# Substitutions in a minibinder against a GAF domain-containing protein

The target is a GAF domain-containing protein from Alcaligenaceae.

Target sequence: MDEMNDAATVSLAPPRPMLLLNEACAAARRCEADSVCHAVDKALGELVGHKLFAVYYLSHEARELVGIYSSRPADLPPGSPHPMGTPSWNDLVISRGQPYIGCDVDDLRWAYDDARQITDLGCTAVLNVPVVVKGETVGMVSLMHDKGWYCDEHVQLAMPFAYLLAPALAAARQLVEVAV

Starting minibinder: SEDDVYFEEDEDGNIYAYDAEGNEFEFDEEESEFLQDFVKRKKDLIDRHPELARPLIDFFKLIFRRER

Backbone model:
């Protein structure tokens, strides 16, 4: 009578993606921004894959994406601005809050004024997942990899992890305003 | 608004998910079991961050799809 493992997988062990989500939720419950960023970095590295992962908040006053976390801080330090988006990319990702997948250098040129800011980091594909709270884009996660790496299912895998960052993004926006 | 999702708990502790029009999302037995346990354990996070609900629903539907 050993068929519980075959038929009732839910009762025996949660799927690996759920385990990673539980770990990220535990970090989010502690309200520690660095811990959430690290947990999301780890989870999306395993579930999706990235050569470079970064988290950006959208500043109120400058309307600029500013980094709060990087998986490669020596190459892309926190505090660095996100590459300047074209008007089309800004409309899609920032104004409309829609994810963007850039598959190659031509897509990067569509998305950014200077695609070299991505290709100089050794990447030719991006996945941008904006975080929208009450109809407003408050920030974005960016995954970067080799040509053709990202697809629509990667958006669905990344979304809950990106949204766990909403409190950290909101806090970063508010702290900058207060510090001025 | 059609992307809005919310969870409700009945008197027995059962968790249900609804779209913006009030239609209940359908889950098979496995999906429902994991959804119930997850939402109950993470209710504090979900209540504070309602924008997380739709990403969670889509994530569960994806990871419990038996064959890709």
């Amino acid at each position: 009578m050993d068929e519980m493992n075959d038929a009732a997988t839910v009762s025996l062990a949660p799927p690996r993606p759920m385990l990673l989500l539980n770990e990220a939720c535990a970090a989010a419950r502690r309200c520690e921004a660095d811990s959430v960023c690290h947990a999301v970095d780890k989870a999306l590295g395993e579930l999706v894959g990235h050569k470079l992962f970064a988290v950006y908040y959208l500043s109120h006053e400058a309307r600029e994406l500013v980094g709060i976390y990087s998986s490669r801080p020596a190459d892309l330090p926190p505090g660095s601005p996100h590459p300047m988006g074209t008007p089309s990319w800004n409309d899609l990702v920032i104004s409309r809050g829609q994810p963007y997948i850039g598959c190659d250098v031509d897509d990067l040129r569509w998305a950014y004024d200077d695609a070299r800011q991505i290709t100089d980091l050794g990447c030719t594909a991006v996945l941008n997942v904006p975080v929208v709270v009450k109809g407003e884009t408050v920030g974005m996660v960016s995954l970067m990899h080799d040509k053709g790496w990202y697809c629509d299912e990667h958006v669905q895998l990344a979304m809950p992890f990106a949204y766990l960052l909403a409190p950290a993004l909101a806090a970063a926006r508010q702290l900058v305003e207060v510090a001025v | 608004s059609e992307d809005d999702v919310y969870f409700e708990e009945d008197e027995d502790g059962n968790i249900y998910a609804y779209d913006a029009e009030g239609n209940e999302f359908e889950f098979d037995e496995e999906e429902s079991e994991f959804l119930q346990d997850f939402v109950k354990r993470k209710k504090d996070l979900i209540d504070r961050h309602p924008e997380l609900a739709r990403p969670l629903i889509d994530f569960f539907k994806l990871i419990f799809r038996r064959e890709r």

All structures and binding outcomes here come from computation rather than measurement.

## I63Y

Q: I63, in the binder's second helix, rests against target P17 and M18. What does I63Y do?

A: The design is predicted to bind far worse than the start, and I63 stays. No reliable bound structure emerges, but a bulky aromatic ring may not fit the space that isoleucine fills.

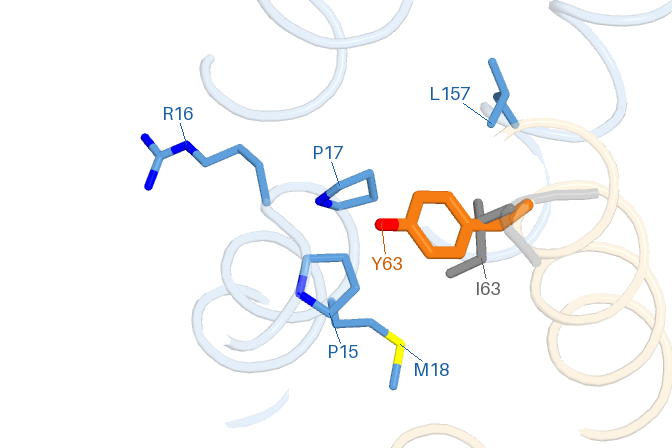
I63Y beside target P15, R16, P17, M18 and L157, with the old side chain gray, the new one orange and target residues blue. Each close-up shows one of several predicted models, with close polar atoms joined by dashes; the text goes by what most predictions agree on, which may be fewer bonds.

## L62Q

Q: Binder L62, also in helix 2, lies against target E153, Q156 and L157. How does L62Q fare?

A: Predicted binding is about the same, so leucine is retained. Glutamine reaches the same residues, suggesting that this partly polar patch accepts either an amide or a hydrocarbon.

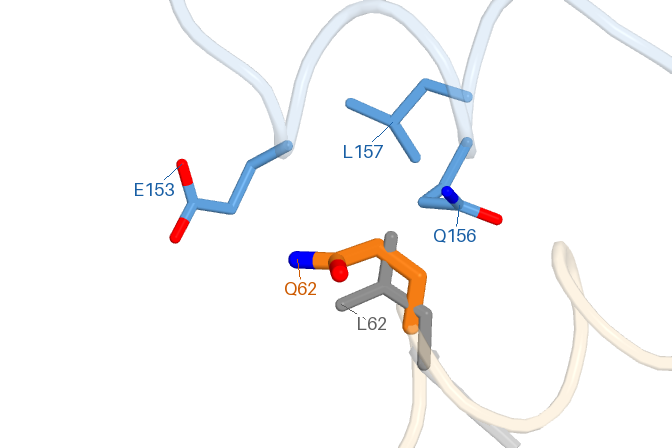
L62Q with target E153, Q156 and L157.

## P55I+F59Y+I63V

Q: Binder P55 touches target M159, P160 and Y163; binder F59 sits among target P17, L21, L157, P160 and F161; binder I63 meets target P17 and M18. What follows from P55I+F59Y+I63V?

A: The combination is predicted to destabilize the complex greatly and is dropped. I55 keeps proline's partners, V63 meets target P15 and P17, and Y59 hydrogen-bonds to the P17 backbone. Burying a hydroxyl among nonpolar residues may cost more than that bond returns, though no substitution is isolated.

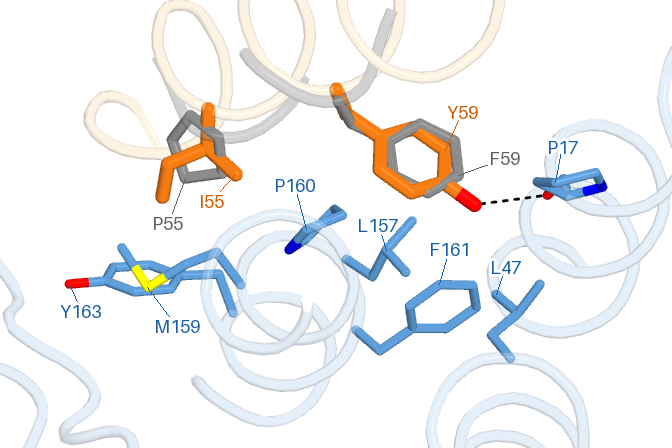
F59Y and P55I with target P17, L157, M159, P160, F161 and Y163.

## L45Y

Q: In helix 1, binder L45 contacts target C25 and A28. What is the effect of L45Y?

A: The design is predicted to bind about as well as the start, which remains the best design so far. Tyrosine keeps target A28 and trades C25 for R29, perhaps an even exchange.

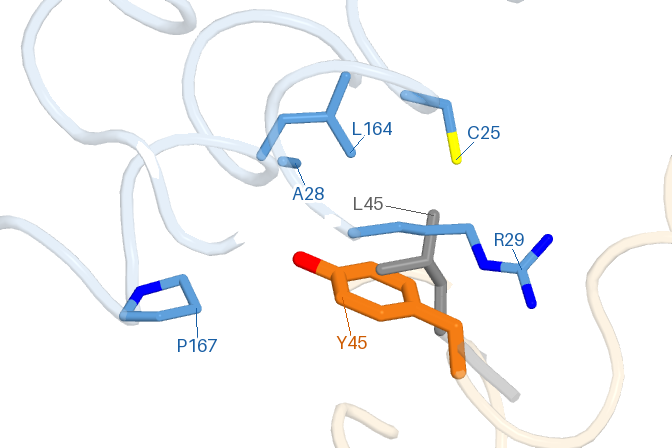
L45Y near target C25, A28 and R29.

## H49F+L52Q+R65T

Q: The binder's loop residue H49 touches target P167. In helix 2, L52 contacts target P160, Y163 and L164, and R65 grazes target E153. How does H49F+L52Q+R65T compare?

A: It is predicted to bind far worse and is discarded. Its placement on the target is uncertain. A polar glutamine in leucine's hydrophobic site is a plausible cause, but the other substitutions may contribute.

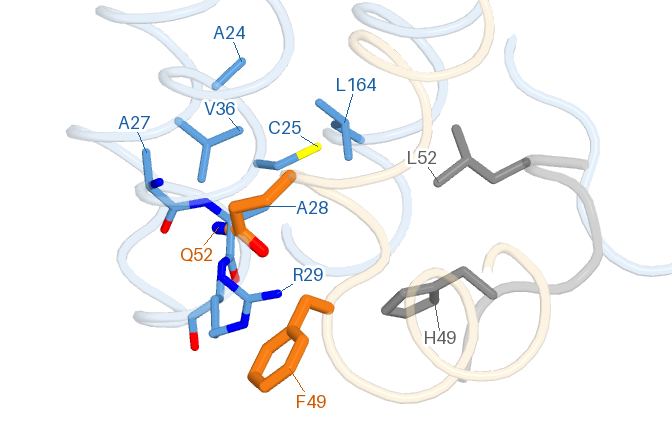
H49F and L52Q laid onto the earlier design's pose, with target C25, A28, R29 and L164.

## E33M+P55W+F59S

Q: Binder E33, in helix 1, brushes target V10 and S11, while binder P55 and F59 cover the nonpolar surface around target P160. What happens with E33M+P55W+F59S?

A: These substitutions are predicted to destabilize the complex severely, and none is kept. With no dependable model of the contacts, the cause is conjecture: serine may leave the phenyl ring's site empty, and tryptophan may crowd proline's.

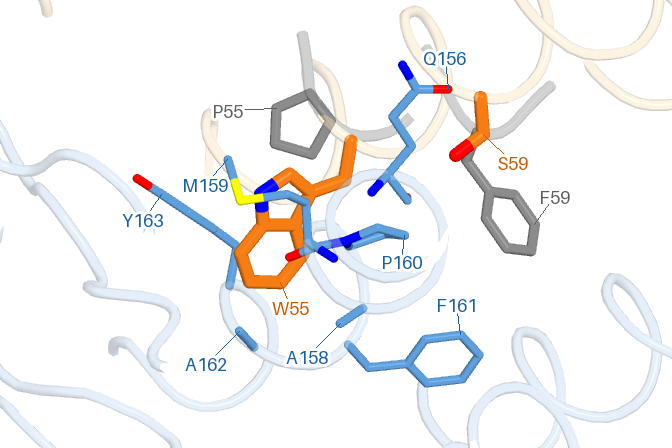
F59S and P55W laid onto the earlier design's pose, with target M159, P160, F161 and Y163.

## H49F+P55L+F59L

Q: Binder H49 meets target P167, and binder P55 and F59 both rest on target P160 and its neighbors. What does H49F+P55L+F59L do?

A: The design is predicted to bind much worse, so the start stands. No trustworthy bound arrangement is found. All the new side chains are hydrophobic, which suggests that shape matters here as well as nonpolar character.

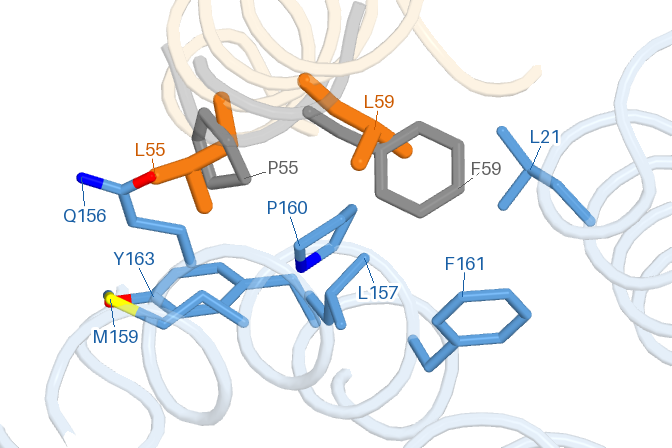
F59L and P55L with target L21, L157, M159, P160, F161 and Y163.

## F34L

Q: Binder F34, in helix 1, lies on target P14, P15 and M18. How does F34L fare?

A: It is predicted to bind better and becomes the best design so far. Leucine keeps target P14 and M18, while target P15 now meets binder E67 in place of binder F34 and F64. The smaller side chain may let the helices settle more comfortably against this target loop.

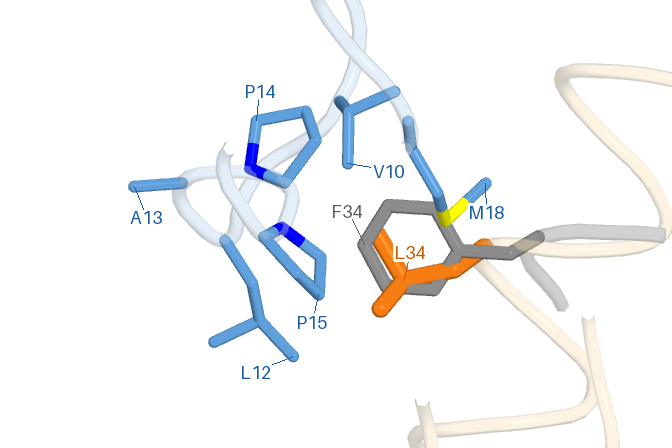
F34L with target L12, P14, P15 and M18.

## F38V+F59Y+E67I

Q: With F34L in place, binder F38 in helix 1 contacts target M18, L21 and N22. Binder F59 sits by target P17 and P160, and binder E67 by target P15. What follows from F38V+F59Y+E67I?

A: The set is predicted to destabilize the complex greatly and is rejected. The binder shifts: its V38 retains only target M18, and its L34 loses target P14 and M18. Y59 again bonds to the target's P17 backbone, and I67 keeps target P15. Lost bulk at 38 and a buried hydroxyl at 59 could both contribute.

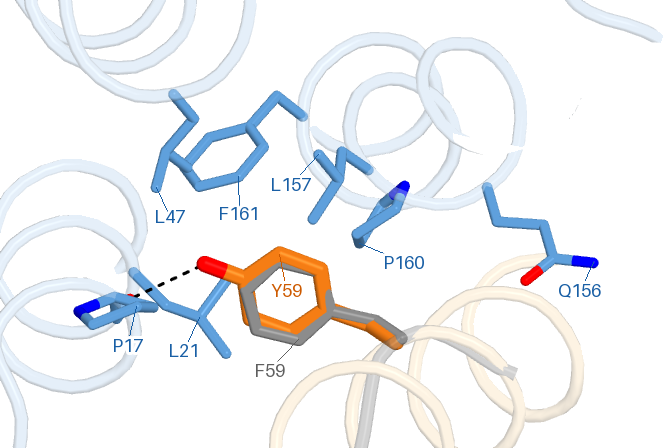
F59Y among target P17, L21, L47, L157, P160 and F161.

## D44W+L45M+P55L

Q: Binder D44, in helix 1, forms a salt bridge with target R29; L45 touches target C25; P55 meets target M159, P160 and Y163. How does D44W+L45M+P55L compare?

A: This design is predicted to bind worse than F34L alone and is set aside. W44 rests on target R29, M45 adds target L164, and L55 keeps proline's partners. R29 loses both the salt bridge and a backbone hydrogen bond with binder R41, which the new packing may not repay. Replacing proline could also matter.

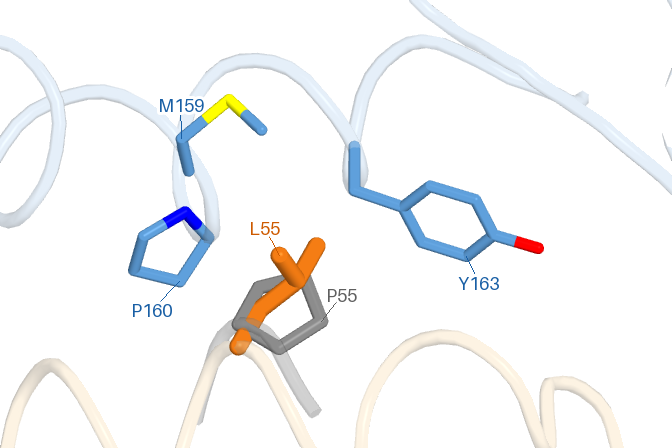
P55L with target M159, P160 and Y163.

## F38H

Q: Binder F38 spans target M18, L21 and N22. What is the effect of F38H?

A: This single substitution is predicted to destabilize the complex sharply, so F38 stays. Histidine touches target P14 and M18 but leaves L21 and N22, and binder L34 loses target M18. A smaller, more polar ring probably covers this largely nonpolar helix face poorly.

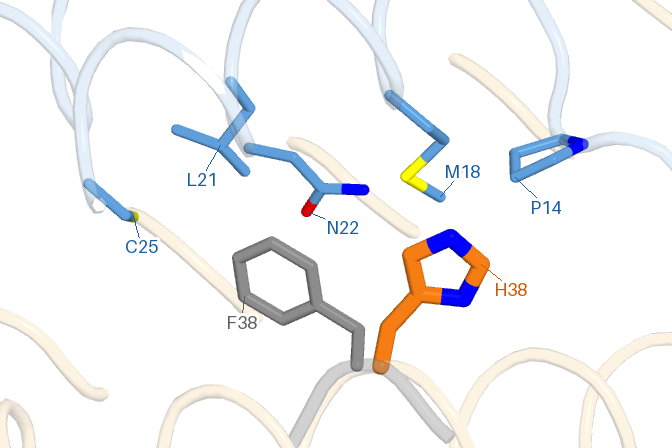
F38H with target P14, M18, L21, N22 and C25.

## E30D+K42N+I63V

Q: In helix 1, binder E30 touches target L12, and binder K42 lies on target N22 and C25, near the like charge of target R29. Binder I63 contacts target P17 and M18. What happens with E30D+K42N+I63V?

A: Together they are predicted to stabilize the complex, and they join F34L in the best design so far. D30 keeps target L12, N42 hydrogen-bonds to target N22 and R29, and V63 meets target P15 and P17. Binder D44 loses its salt bridge. Exchanging charge repulsion for hydrogen bonds may explain the gain, but K42N is not tested alone.

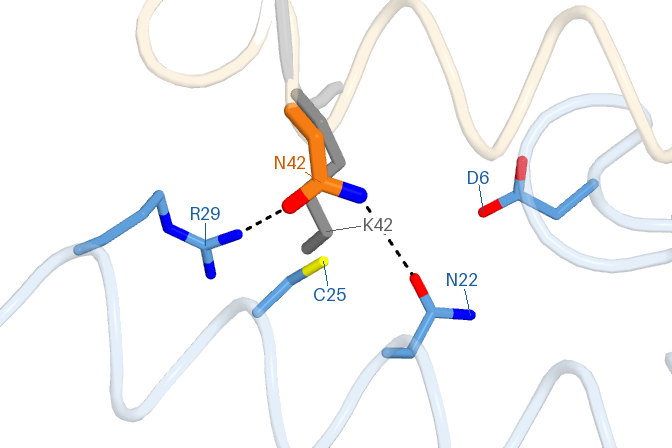
K42N with target N22, C25 and R29.

## D37E

Q: Binder D37, in helix 1, has no consistent contact with the target. What does D37E do?

A: Predicted binding is essentially unchanged, and D37 remains. Glutamate finds no lasting partner either, so lengthening this acidic side chain seems to matter little.

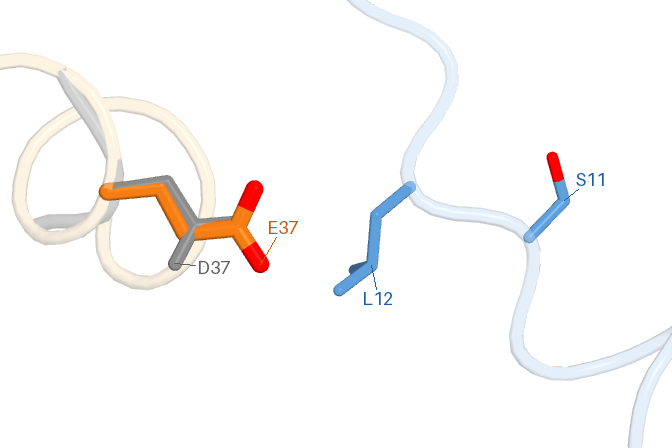
D37E with target S11 and L12.

## E67M

Q: Binder E67, near the end of helix 2, leans on target P15. How does E67M fare?

A: It is predicted to bind about equally well and is not adopted. Methionine also rests on P15, suggesting that this contact does not depend on charge.

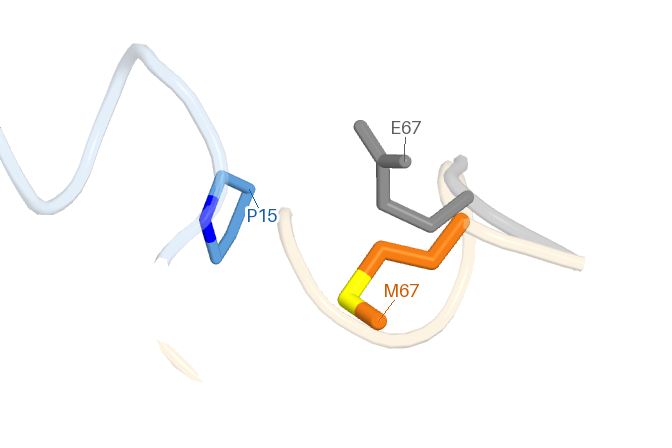
E67M beside target P15.

## D30E+N42H+P55I

Q: Binder D30 touches target L12, N42 hydrogen-bonds to target N22 and R29, and P55 contacts target M159, P160 and Y163. What follows from D30E+N42H+P55I?

A: The design is predicted to bind worse and is dropped. H42 and I55 preserve their predecessors' contacts, but E30 loses target L12. Binder F38, L45 and E51 also lose some packing, although E51 gains a hydrogen bond to the target's K134 backbone. The larger side chains may jointly loosen the fit.

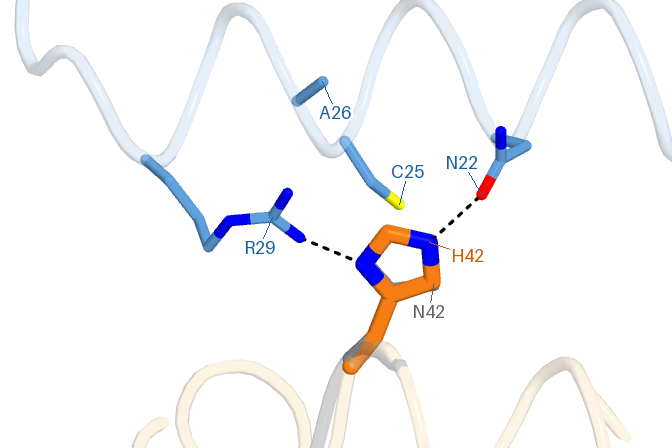
N42H with target N22, C25, A26 and R29.

## E33R

Q: Binder E33 only skims target S11 and L12. What does the charge reversal E33R do?

A: Predicted stability hardly changes, and E33 is retained. Arginine makes no persistent target contact, so charge probably counts for little at this edge.

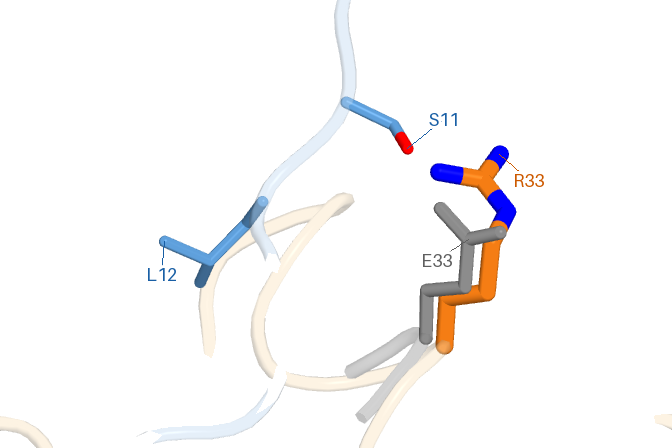
E33R with target S11 and L12.

## F64W

Q: Binder F64, in helix 2, rests on target M18. How does F64W compare?

A: It is predicted to destabilize the complex, so F64 stays. Tryptophan still touches target M18, but binder F38 no longer does. The larger ring may disturb how the two helices share this methionine.

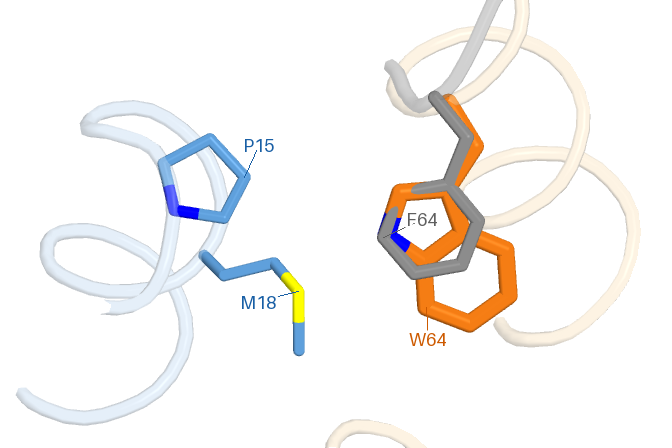
F64W with target P15 and M18.

## The resulting binder

The best design overall carries E30D+F34L+K42N+I63V and is predicted to bind far better than the start, with a confidently modelled interface.

Final sequence: SEDDVYFEEDEDGNIYAYDAEGNEFEFDEDESELLQDFVKRNKDLIDRHPELARPLIDFFKLVFRRER

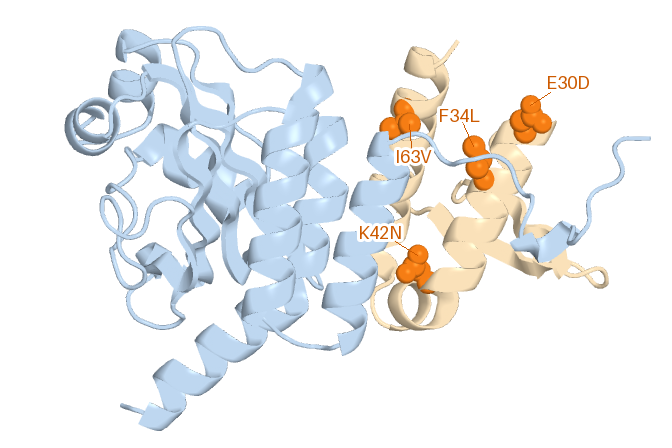
The whole final complex, with the target pale blue, the binder pale orange and side chains that differ from the start as orange spheres.

## What this target wants from a binder

The predictions favor closely fitted nonpolar side chains. Binder L34, F38, F60 and F64 gather around target M18, while binder L52, P55 and F59 cover the target surface from L157 to L164. Leucine is preferred to phenylalanine at 34, and phenylalanine to histidine at 38 and to tryptophan at 64. Position 63 accommodates isoleucine or valine. Every design replacing P55 or F59 is predicted to bind worse, though neither is changed alone.

At binder position 42, the favored design has a small, neutral asparagine that hydrogen-bonds to target N22 and R29, introduced together with D30 and V63. Binder positions 33, 37, 45, 62 and 67 tolerate the single substitutions tried, without gain. The predictions chiefly argue against extra bulk at 63 and 64, and against shrinking the central phenylalanines or making them more polar.